The target is a DUF192 domain-containing protein, with the sequence: MRCITSFRTRLMSKLFQLGGYVGAMTFLAACSVYIPPAAAELAQEPLCIADHPHTITVEIADTYDSRARGLMFRESLAEHAGMLFRYQDDRPSSAGFWMYNTYLPLDIAYIGADNRIKAIIAMDPCPSIDPKRCPSYQPGVSYRSALEMNQGYFAKYNIGIGREIVACPQNK

The starting design is an 84-residue minibinder, with the sequence: DEEEERIKEVAEPLLIYFKNNPEFGFPEDFSVEDLRELLRENPNKHDFLVALADSDDDVTEEETIIVMAILYSLIEQYKKKKNQ

Co-folded model of the target and the binder:
Amino acid sequence: MRCITSFRTRLMSKLFQLGGYVGAMTFLAACSVYIPPAAAELAQEPLCIADHPHTITVEIADTYDSRARGLMFRESLAEHAGMLFRYQDDRPSSAGFWMYNTYLPLDIAYIGADNRIKAIIAMDPCPSIDPKRCPSYQPGVSYRSALEMNQGYFAKYNIGIGREIVACPQNK
Amino acid sequence: DEEEERIKEVAEPLLIYFKNNPEFGFPEDFSVEDLRELLRENPNKHDFLVALADSDDDVTEEETIIVMAILYSLIEQYKKKKNQ
């Protein structure tokens, strides 16, 4: 049984804990190596794209925590590996991704509820100390999911707007 | 609809926090609806705030840095929109 503390109270409690870091640009004292917590591994699924001969292996980001972390801090991503962000409801055309603490150059394909790519945008790394320099990459169209791949992937394989995400063939 | 309810639940306490911490440069005309729209526009930032609230652990140093980045970026985004 969950504690009876409301979401509002829990969020306010976390916000109150911020006090020790406000007003200082001197986070240089955080010289400790960031070691990601031993997070639960995300589910992986095959993802296939119409007229594309390679199966993409995607990590699934479908919880608040997994979507919030995304590919932050990753140092490499295999050529046919990506991350699929899934939402329960359509996201508005102005709902853009940002690349704060993301070291990899990425492409994002914003995918409609009809499983078709609606927008493809190149996103640059933002390892910035100043997060105000991390732009949002808005799709300009509504979407239900987003696929992040290494930057240049979609162009390399001539995958454009309108391409359908399809069921992968069964291997048997 | 469920996501809109969660956005509202994040926006209301966040507005109170901004009003109590004027060093963020909070504009006086900033409303809860403005903040809901900002959260709608920034799914990664919204998701982080929800995950933060849902965690049982105290806020870490890294999480503090990320949350502060989110808060300042939302205010800056609002200011840019008002100057358009």
């Amino acid at each position: 049984m969950r504690c009876i503390t409301s979401f509002r109270t829990r969020l306010m409690s976390k916000l109150f804990q911020l006090g020790g870091y406000v007003g200082a640009m001197t986070f240089l004292a955080a010289c400790s190596v960031y070691i990601p917590p031993a997070a639960a591994e995300l589910a992986q699924e095959p993802l296939c794209i119409a007229d594309h001969p390679h199966t993409i292996t995607v990590e699934i980001a479908d919880t608040y925590d997994s979507r919030a972390r995304g590919l932050m801090f990753r140092e490499s991503l295999a050529e046919h590996a990506g991350m699929l962000f899934r939402y329960q409801d359509d996201r508005p055309s102005s709902a853009g991704f940002w690349m704060y603490n993301t070291y990899l150059p990425l492409d994002i394909a914003y995918i409609g509820a009809d499983n078709r790519i609606k927008a493809i945008i190149a996103m640059d790394p933002c390892p910035s100390i100043d997060p105000k320099r991390c732009p949002s990459y808005q799709p300009g169209v509504s979407y239900r999911s987003a696929l992040e791949m290494n930057q240049g992937y979609f162009a390399k394989y001539n995958i454009g707007i309108g391409r359908e995400i399809v069921a992968c063939p069964q291997n048997k | 609809d469920e996501e809109e309810e969660r956005i509202k639940e994040v926006a209301e306490p966040l507005l109170i926090y901004f009003k109590n911490n004027p060093e963020f440069g909070f504009p006086e005309d900033f409303s809860v609806e403005d903040l809901r729209e900002l959260l709608r526009e920034n799914p990664n930032k919204h998701d982080f705030l929800v995950a933060l609230a849902d965690s049982d652990d105290d806020v870490t140093e890294e999480e503090t840095i990320i949350v502060m980045a989110i808060l300042y970026s939302l205010i800056e985004q609002y200011k840019k929109k008002k100057n358009q």

The site includes a helical stretch of the target from Phe7 to Tyr21, where hydrophobic side chains lie among basic ones, and a second helical patch around Tyr64, Arg67 and Ala68. Target loops contribute Ser94 to Trp98, Tyr100, Pro131 and Lys132. The binder meets this surface mainly through its first, third and fourth helices. All structures and binding effects described here are computed predictions, not measurements. Mutations always refer to the binder, and each candidate is made from and compared with the reference, the best design so far.

The first candidate combines R6A, E41L and F48L, and its predicted binding is greatly reduced. In the starting binder, Arg6 rests on target Phe7 and Tyr64, Phe48 on target Ala68, and Glu41 lies against target Ser94 while its backbone hydrogen-bonds to that of Gly96. No reliable complex emerges for the candidate, so the loss cannot be traced to any one site.

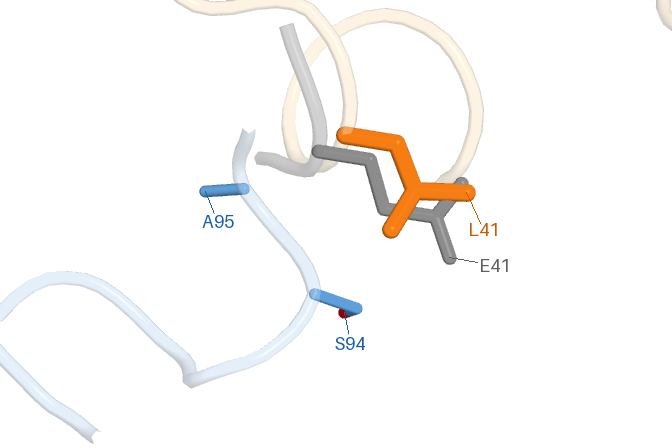
E41L beside target Ser94 and Ala95, with the old side chain in gray, the new one in orange and target residues in blue. Throughout, dashed lines are the polar contacts of just the one model drawn; the text follows the consensus of the predictions, so the two can differ.

E23I, K45L and V67T together are predicted to be very damaging. Binder Glu23 only grazes target Val22, whereas Lys45 in the third helix lies against target Trp98 and Val67 in the fourth against target Leu18. Threonine would bring a hydroxyl to a hydrophobic contact, but the candidate's placement is too uncertain to test that explanation.

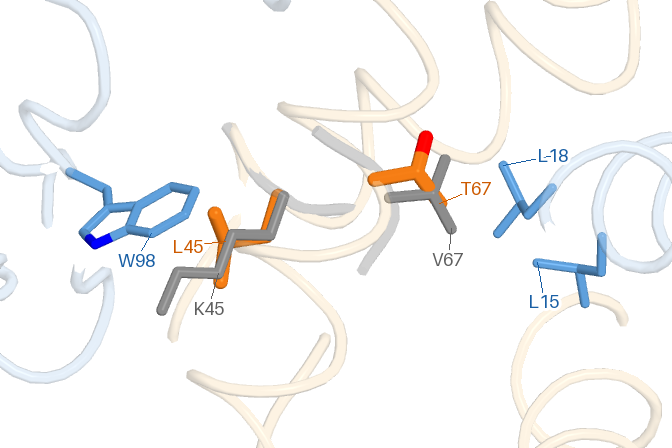
V67T and K45L with target Leu15, Leu18 and Trp98.

With V10S, E63D and T64S, predicted binding is improved. Binder Glu63, in the fourth helix, has no stable partner, but the shorter aspartate forms a salt bridge with target Arg69. Both serines give up packing, position 10 against target Phe7 and Leu11, and position 64 against target Leu18 and Tyr21. Meanwhile, binder Asp1 and Glu3 pair with target Arg91 and Arg67, respectively. The added charge pairs may outweigh the lost packing, and all three mutations enter the reference.

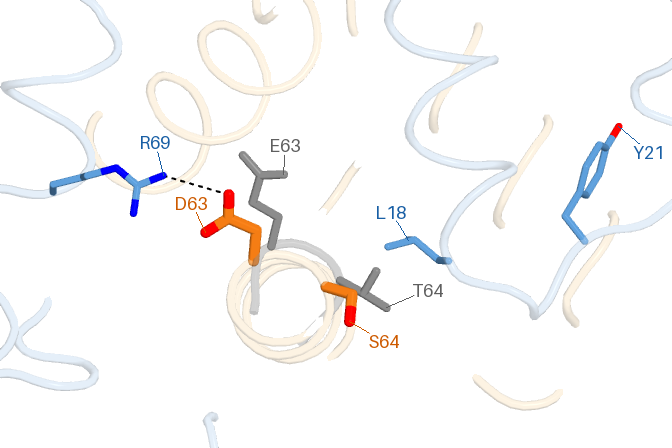
T64S and E63D with target Leu18, Tyr21 and Arg69.

The candidate carrying L49Q, D58S and D63G underperforms severely in silico and has no dependable binding pose. Binder Leu49 makes only glancing contact with target Leu11, and the loop residue Asp58 lies against target Gln17. Glycine at 63 cannot pair with target Arg69 and may loosen the fourth helix, although its share of the loss is unknown.

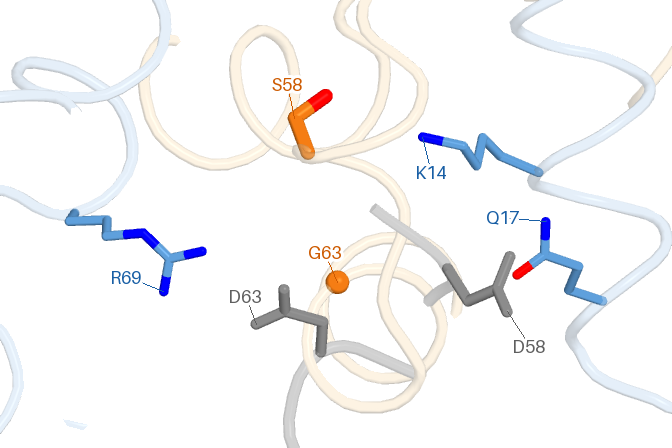
D58S and D63G, overlaid on the earlier design's pose, with target Lys14, Gln17 and Arg69.

I16Q, A53P and K80L are expected to reduce affinity sharply, and the complex cannot be modelled with confidence. In the reference, Ile16 contacts target Met12 and Lys80 just reaches target Lys132. Ala53, in the third helix, sits against target Phe7, Arg10 and Leu11, with a backbone hydrogen bond to Arg10. Proline could distort this closely fitted turn.

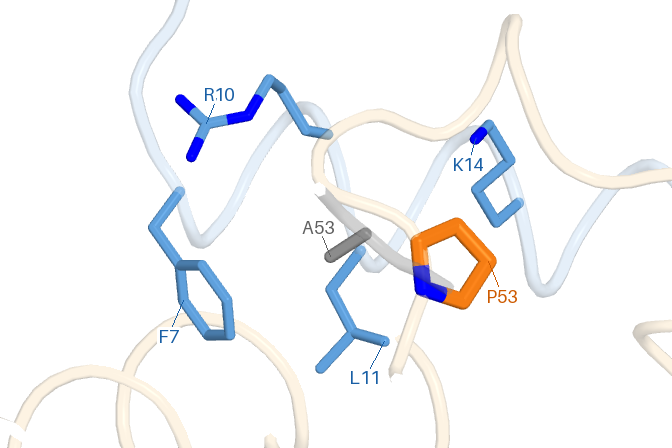
A53P, overlaid on the earlier design's pose, with target Phe7, Arg10, Leu11 and Lys14.

Predicted binding also falls steeply with E9R, N21Q and E41D, again without a credible pose. Binder Asn21 has no lasting target contact. Glu9 lies on target Phe7, so arginine there would bring positive charge toward an already basic helix, while aspartate shortens the side chain beside target Ser94. Either change could contribute.

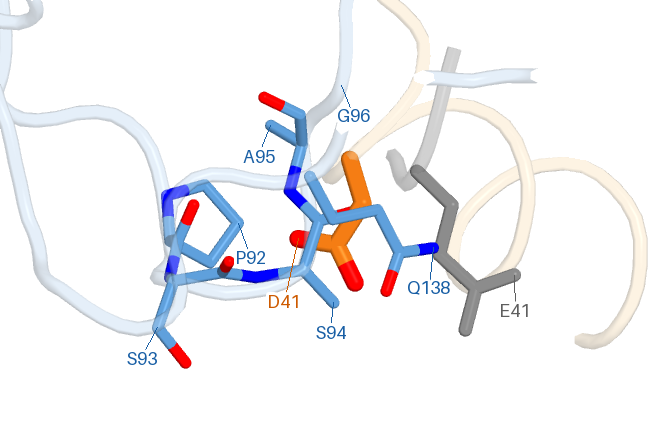
E41D, overlaid on the earlier design's pose, with target Pro92 to Gly96 and Gln138.

E9D, K45H and D47E, though fairly conservative, are predicted to be highly damaging. Binder Asp9 keeps target Phe7 and adds a salt bridge to Arg8, His45 still meets target Trp98, and Glu47 retains the salt bridge to target Arg67. The binder's N-terminus loses its hold on target Asp89 and Arg91, but the contacts offer no clear account of so large a decline.

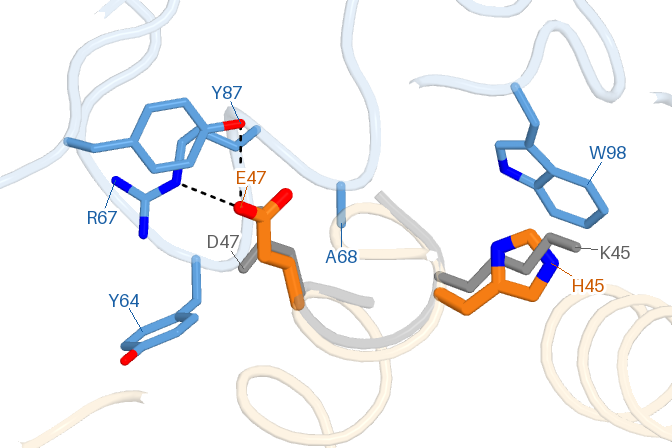
D47E and K45H with target Tyr64, Arg67, Ala68, Tyr87 and Trp98.

With F48W, A69M and I70V, predicted binding is reduced. Tryptophan extends the contact at binder position 48 from target Ala68 to Arg69 and Met72, and hydrogen-bonds to the Ala68 backbone. Met69 stays against target Tyr100 and Pro131, and Val70 against target Trp98. In the first helix, however, Ile16 loses target Met12 and Tyr17 loses target Leu18, so the added bulk may shift the binder's fit.

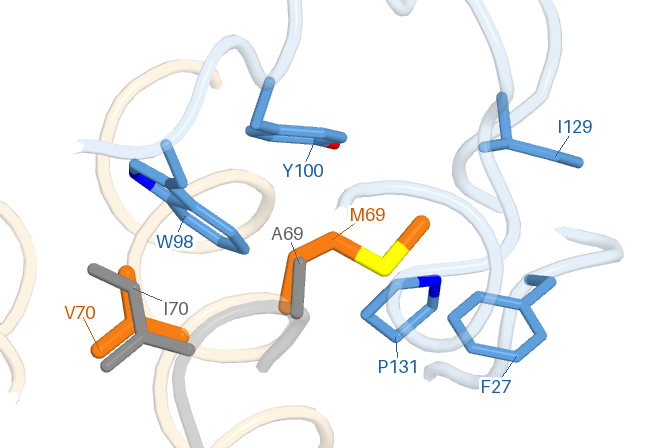
A69M and I70V with target Phe27, Trp98, Tyr100, Ile129 and Pro131.

A53F, E62D and A69P underperform by a wide margin in silico, yielding no trustworthy complex. Binder Glu62 has no persistent partner in the reference, but both alanines lie directly against the target. Phenylalanine may crowd target Phe7, Arg10 and Leu11, and proline may disrupt the fourth helix where it meets target Tyr100 and Pro131.

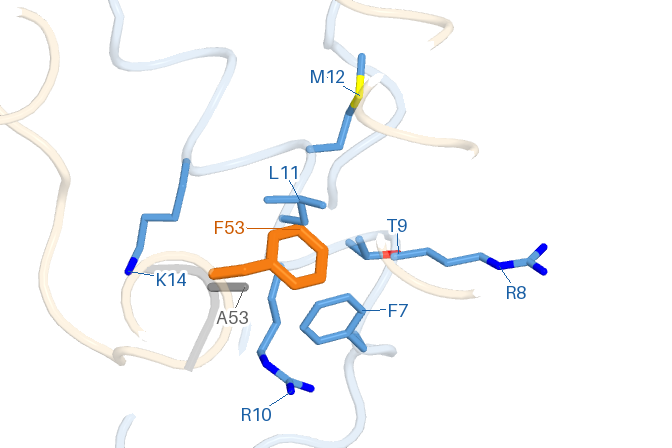
A53F, overlaid on the earlier design's pose, with target Phe7 to Met12 and Lys14.

The combination of N44L, D47E and D54A is expected to reduce affinity. Binder Asn44, early in the third helix, contacts target Phe97 and Trp98 and hydrogen-bonds to the Trp98 backbone. Leucine extends the packing to target Arg67 and Phe85 but cannot make that bond. Glu47 trades target Ala68 for a hydrogen bond to Tyr87, and Ala54 surrenders the salt bridge to target Arg10, which binder Asp56 takes over. Wider packing apparently fails to compensate for the rearranged polar contacts.

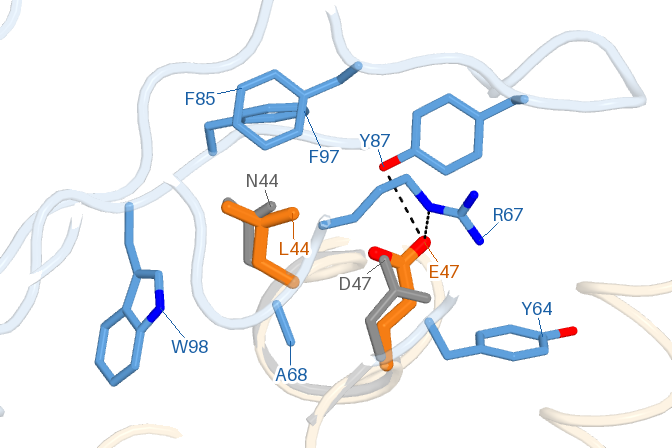
N44L and D47E with target Tyr64, Arg67, Ala68, Phe85, Tyr87, Phe97 and Trp98.

For L14F, E41V and N42E, predicted binding is greatly reduced. Binder Phe14 reaches target Leu11 as well as Leu15, Val41 preserves the contacts with target Ser94 and Gly96, and Glu42 gains a hydrogen bond to target Ser136. These contacts leave the result unexplained.

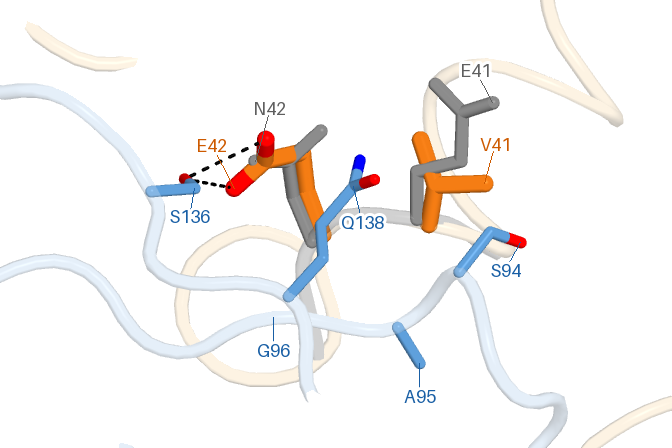
E41V and N42E with target Ser94, Ala95, Gly96, Ser136 and Gln138.

Y17V, E41N and N44T are predicted to be damaging. The smaller Val17 keeps target Leu15 but no longer reaches Leu18. Binder Thr44 retains target Phe97, losing both the packing and the backbone hydrogen bond with Trp98. Asn41 adds a hydrogen bond to target Ser94, which seemingly does not offset these losses.

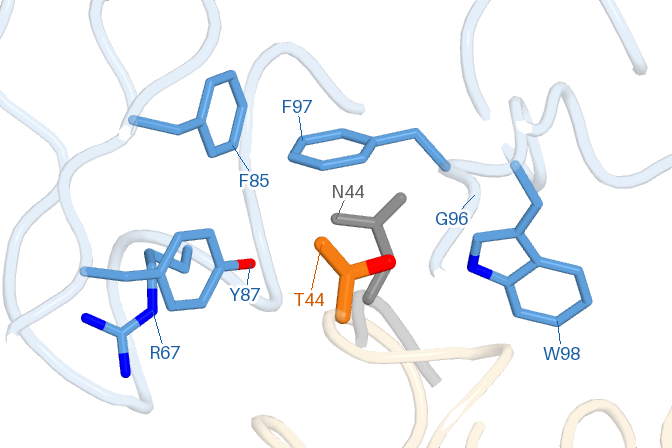
N44T with target Arg67, Phe85, Tyr87, Gly96, Phe97 and Trp98.

The candidate with P13V, N20M and N44Q outperforms the reference in silico. In the first helix, Val13 adds target Met12 to its contacts with Arg8 and Leu11, and Met20 reaches target Phe16 where asparagine had no regular partner. Binder Glu9 also pairs with target Arg8. Gln44 keeps target Phe97 and Trp98, and its longer side chain hydrogen-bonds to the backbones of both Arg67 and Trp98. Better hydrophobic coverage and this polar bridge are plausible, inseparable sources of the gain, and all three mutations pass into the reference.

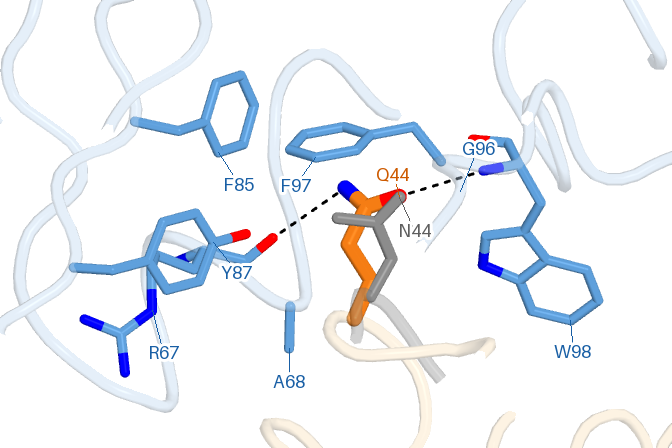
N44Q with target Arg67, Ala68, Phe85, Tyr87, Gly96, Phe97 and Trp98.

I70V, S73T and E76A, all in the fourth helix, leave predicted binding essentially unchanged. Val70 largely withdraws from target Trp98, while Thr73 packs against Trp98, Pro131 and Lys132 of the target, where serine only brushed Trp98. Ala76 still contacts target Lys132. The gain and loss may cancel, and the reference is retained.

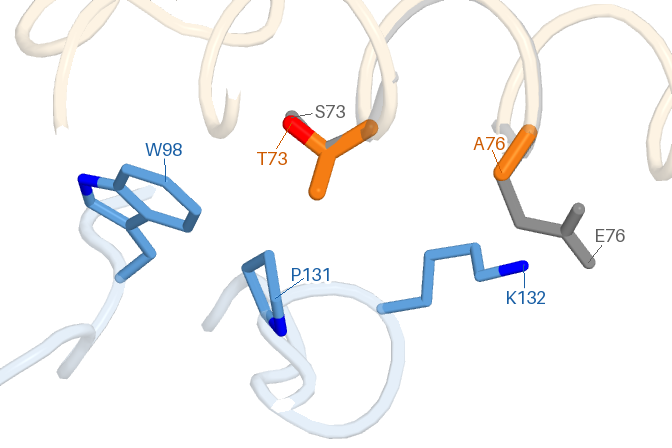
S73T and E76A with target Trp98, Pro131 and Lys132.

D63N, V67G and Y72E are predicted to be tolerated, with no clear advantage over the reference, which stands. Binder Asn63 loses the salt bridge to target Arg69, Gly67 loses most contact with target Leu18, and Glu72 only skims target Pro131. Binder Glu62 now pairs with Arg69, suggesting that a neighboring acid can stand in for Asp63.

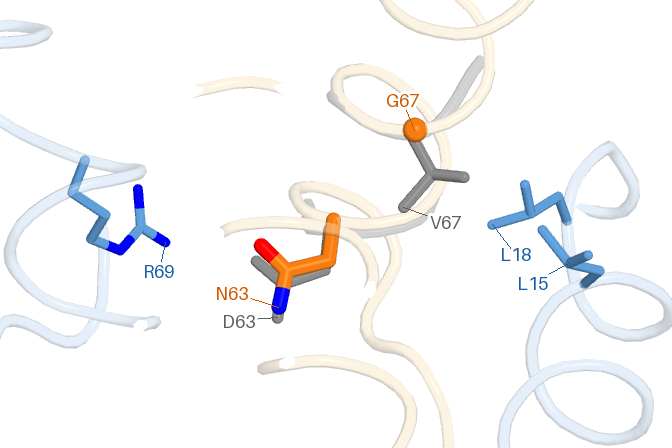
D63N and V67G with target Leu15, Leu18 and Arg69.

E41L, Q44L and D63Q are expected to reduce affinity greatly. Leu41 keeps the contacts with target Ser94 and Gly96. Leu44 again packs broadly, but forfeits the hydrogen bonds to the backbones of target Arg67 and Trp98, and Gln63 leaves target Arg69 with no replacement salt bridge. The lost polar contacts are a likely cause.

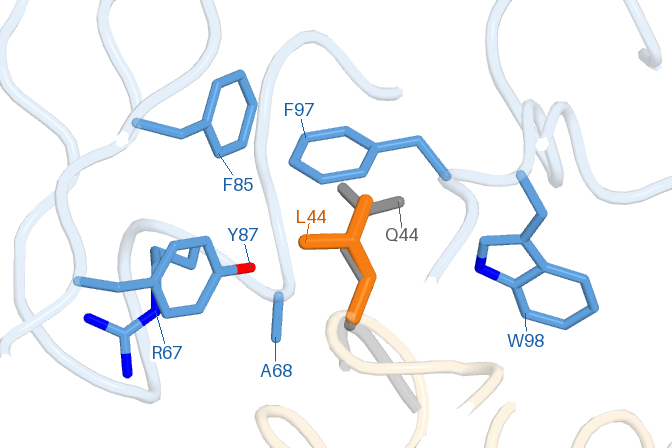
Q44L with target Arg67, Ala68, Phe85, Tyr87, Phe97 and Trp98.

With D47E, A53E and D63K, predicted binding drops sharply. Binder Glu47 keeps its salt bridge to target Arg67 but leaves Ala68, and Lys63 no longer engages the like-charged target Arg69. Glu53 preserves the alanine's contacts, yet binder Arg6 loses target Phe7 and Glu9 loses target Arg8, perhaps because the larger side chain displaces the first helix.

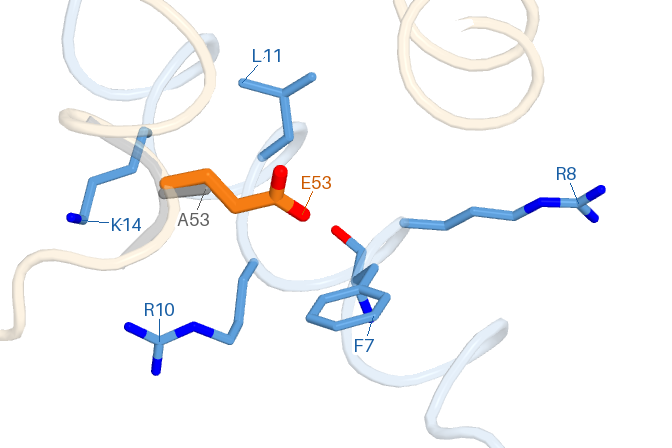
A53E with target Phe7, Arg8, Arg10, Leu11 and Lys14.

E2I, E12K and A69L strongly underperform in silico. Lys12 turns a first-helix salt bridge with target Arg8 into an encounter between like charges, a plausible penalty. Binder Leu69 adds bulk against target Tyr100 and Pro131 without finding new partners. Ile2 gains a backbone hydrogen bond to target Asp89, while binder Glu3 switches from target Arg91 to Arg67.

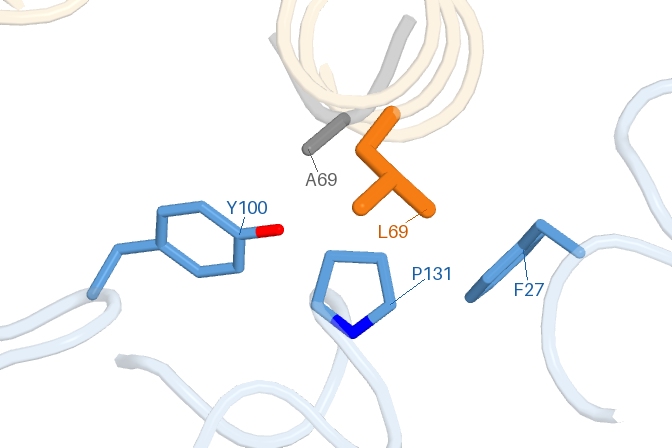
A69L with target Phe27, Tyr100 and Pro131.

The best design overall carries V10S, P13V, N20M, N44Q, E63D and T64S, and outperforms the start in silico with a confidently modelled interface. Its sequence is: DEEEERIKESAEVLLIYFKMNPEFGFPEDFSVEDLRELLRENPQKHDFLVALADSDDDVTEEDSIIVMAILYSLIEQYKKKKNQ

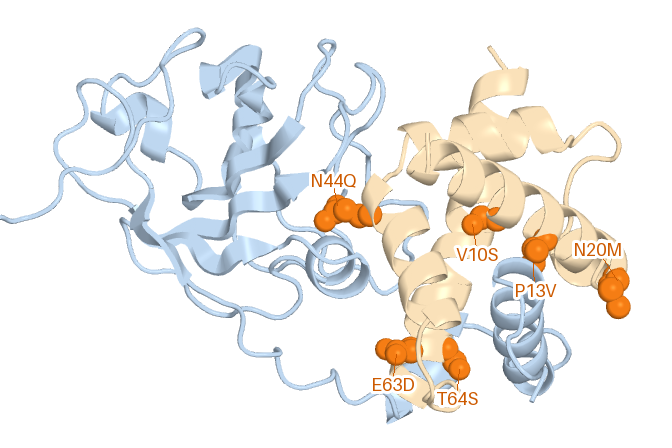
The whole final complex, with the target in pale blue, the binder in pale orange and side chains that differ from the start as orange spheres.

Because the mutations come in groups, the preferences at single positions remain inferences. The predictions favor a first helix that covers target Leu11, Met12, Leu15 and Phe16 with hydrophobic or aromatic side chains, here Val13, Ile16, Tyr17 and Met20. They also favor acids facing the target's arginines: binder Glu9 and Glu12 at Arg8, Asp54 at Arg10, Asp47 at Arg67, and Asp63 or a neighboring acid at Arg69. Binder position 44 appears to need an amide that can hydrogen-bond to the target backbone at Trp98, with glutamine also reaching Arg67.

Alanine is favored at binder positions 53 and 69, where every candidate with a larger residue or proline underperforms in silico. The same holds for every candidate that replaces Glu41 or lengthens Asp47, although the contacts do not show why. Binder positions 67, 70, 72, 73 and 76 appear more permissive in some combinations. Above all, the predictions argue against adding positive charge opposite the target's arginines, crowding the close alanine contacts, or exchanging hydrogen bonds to the target backbone for extra hydrophobic bulk.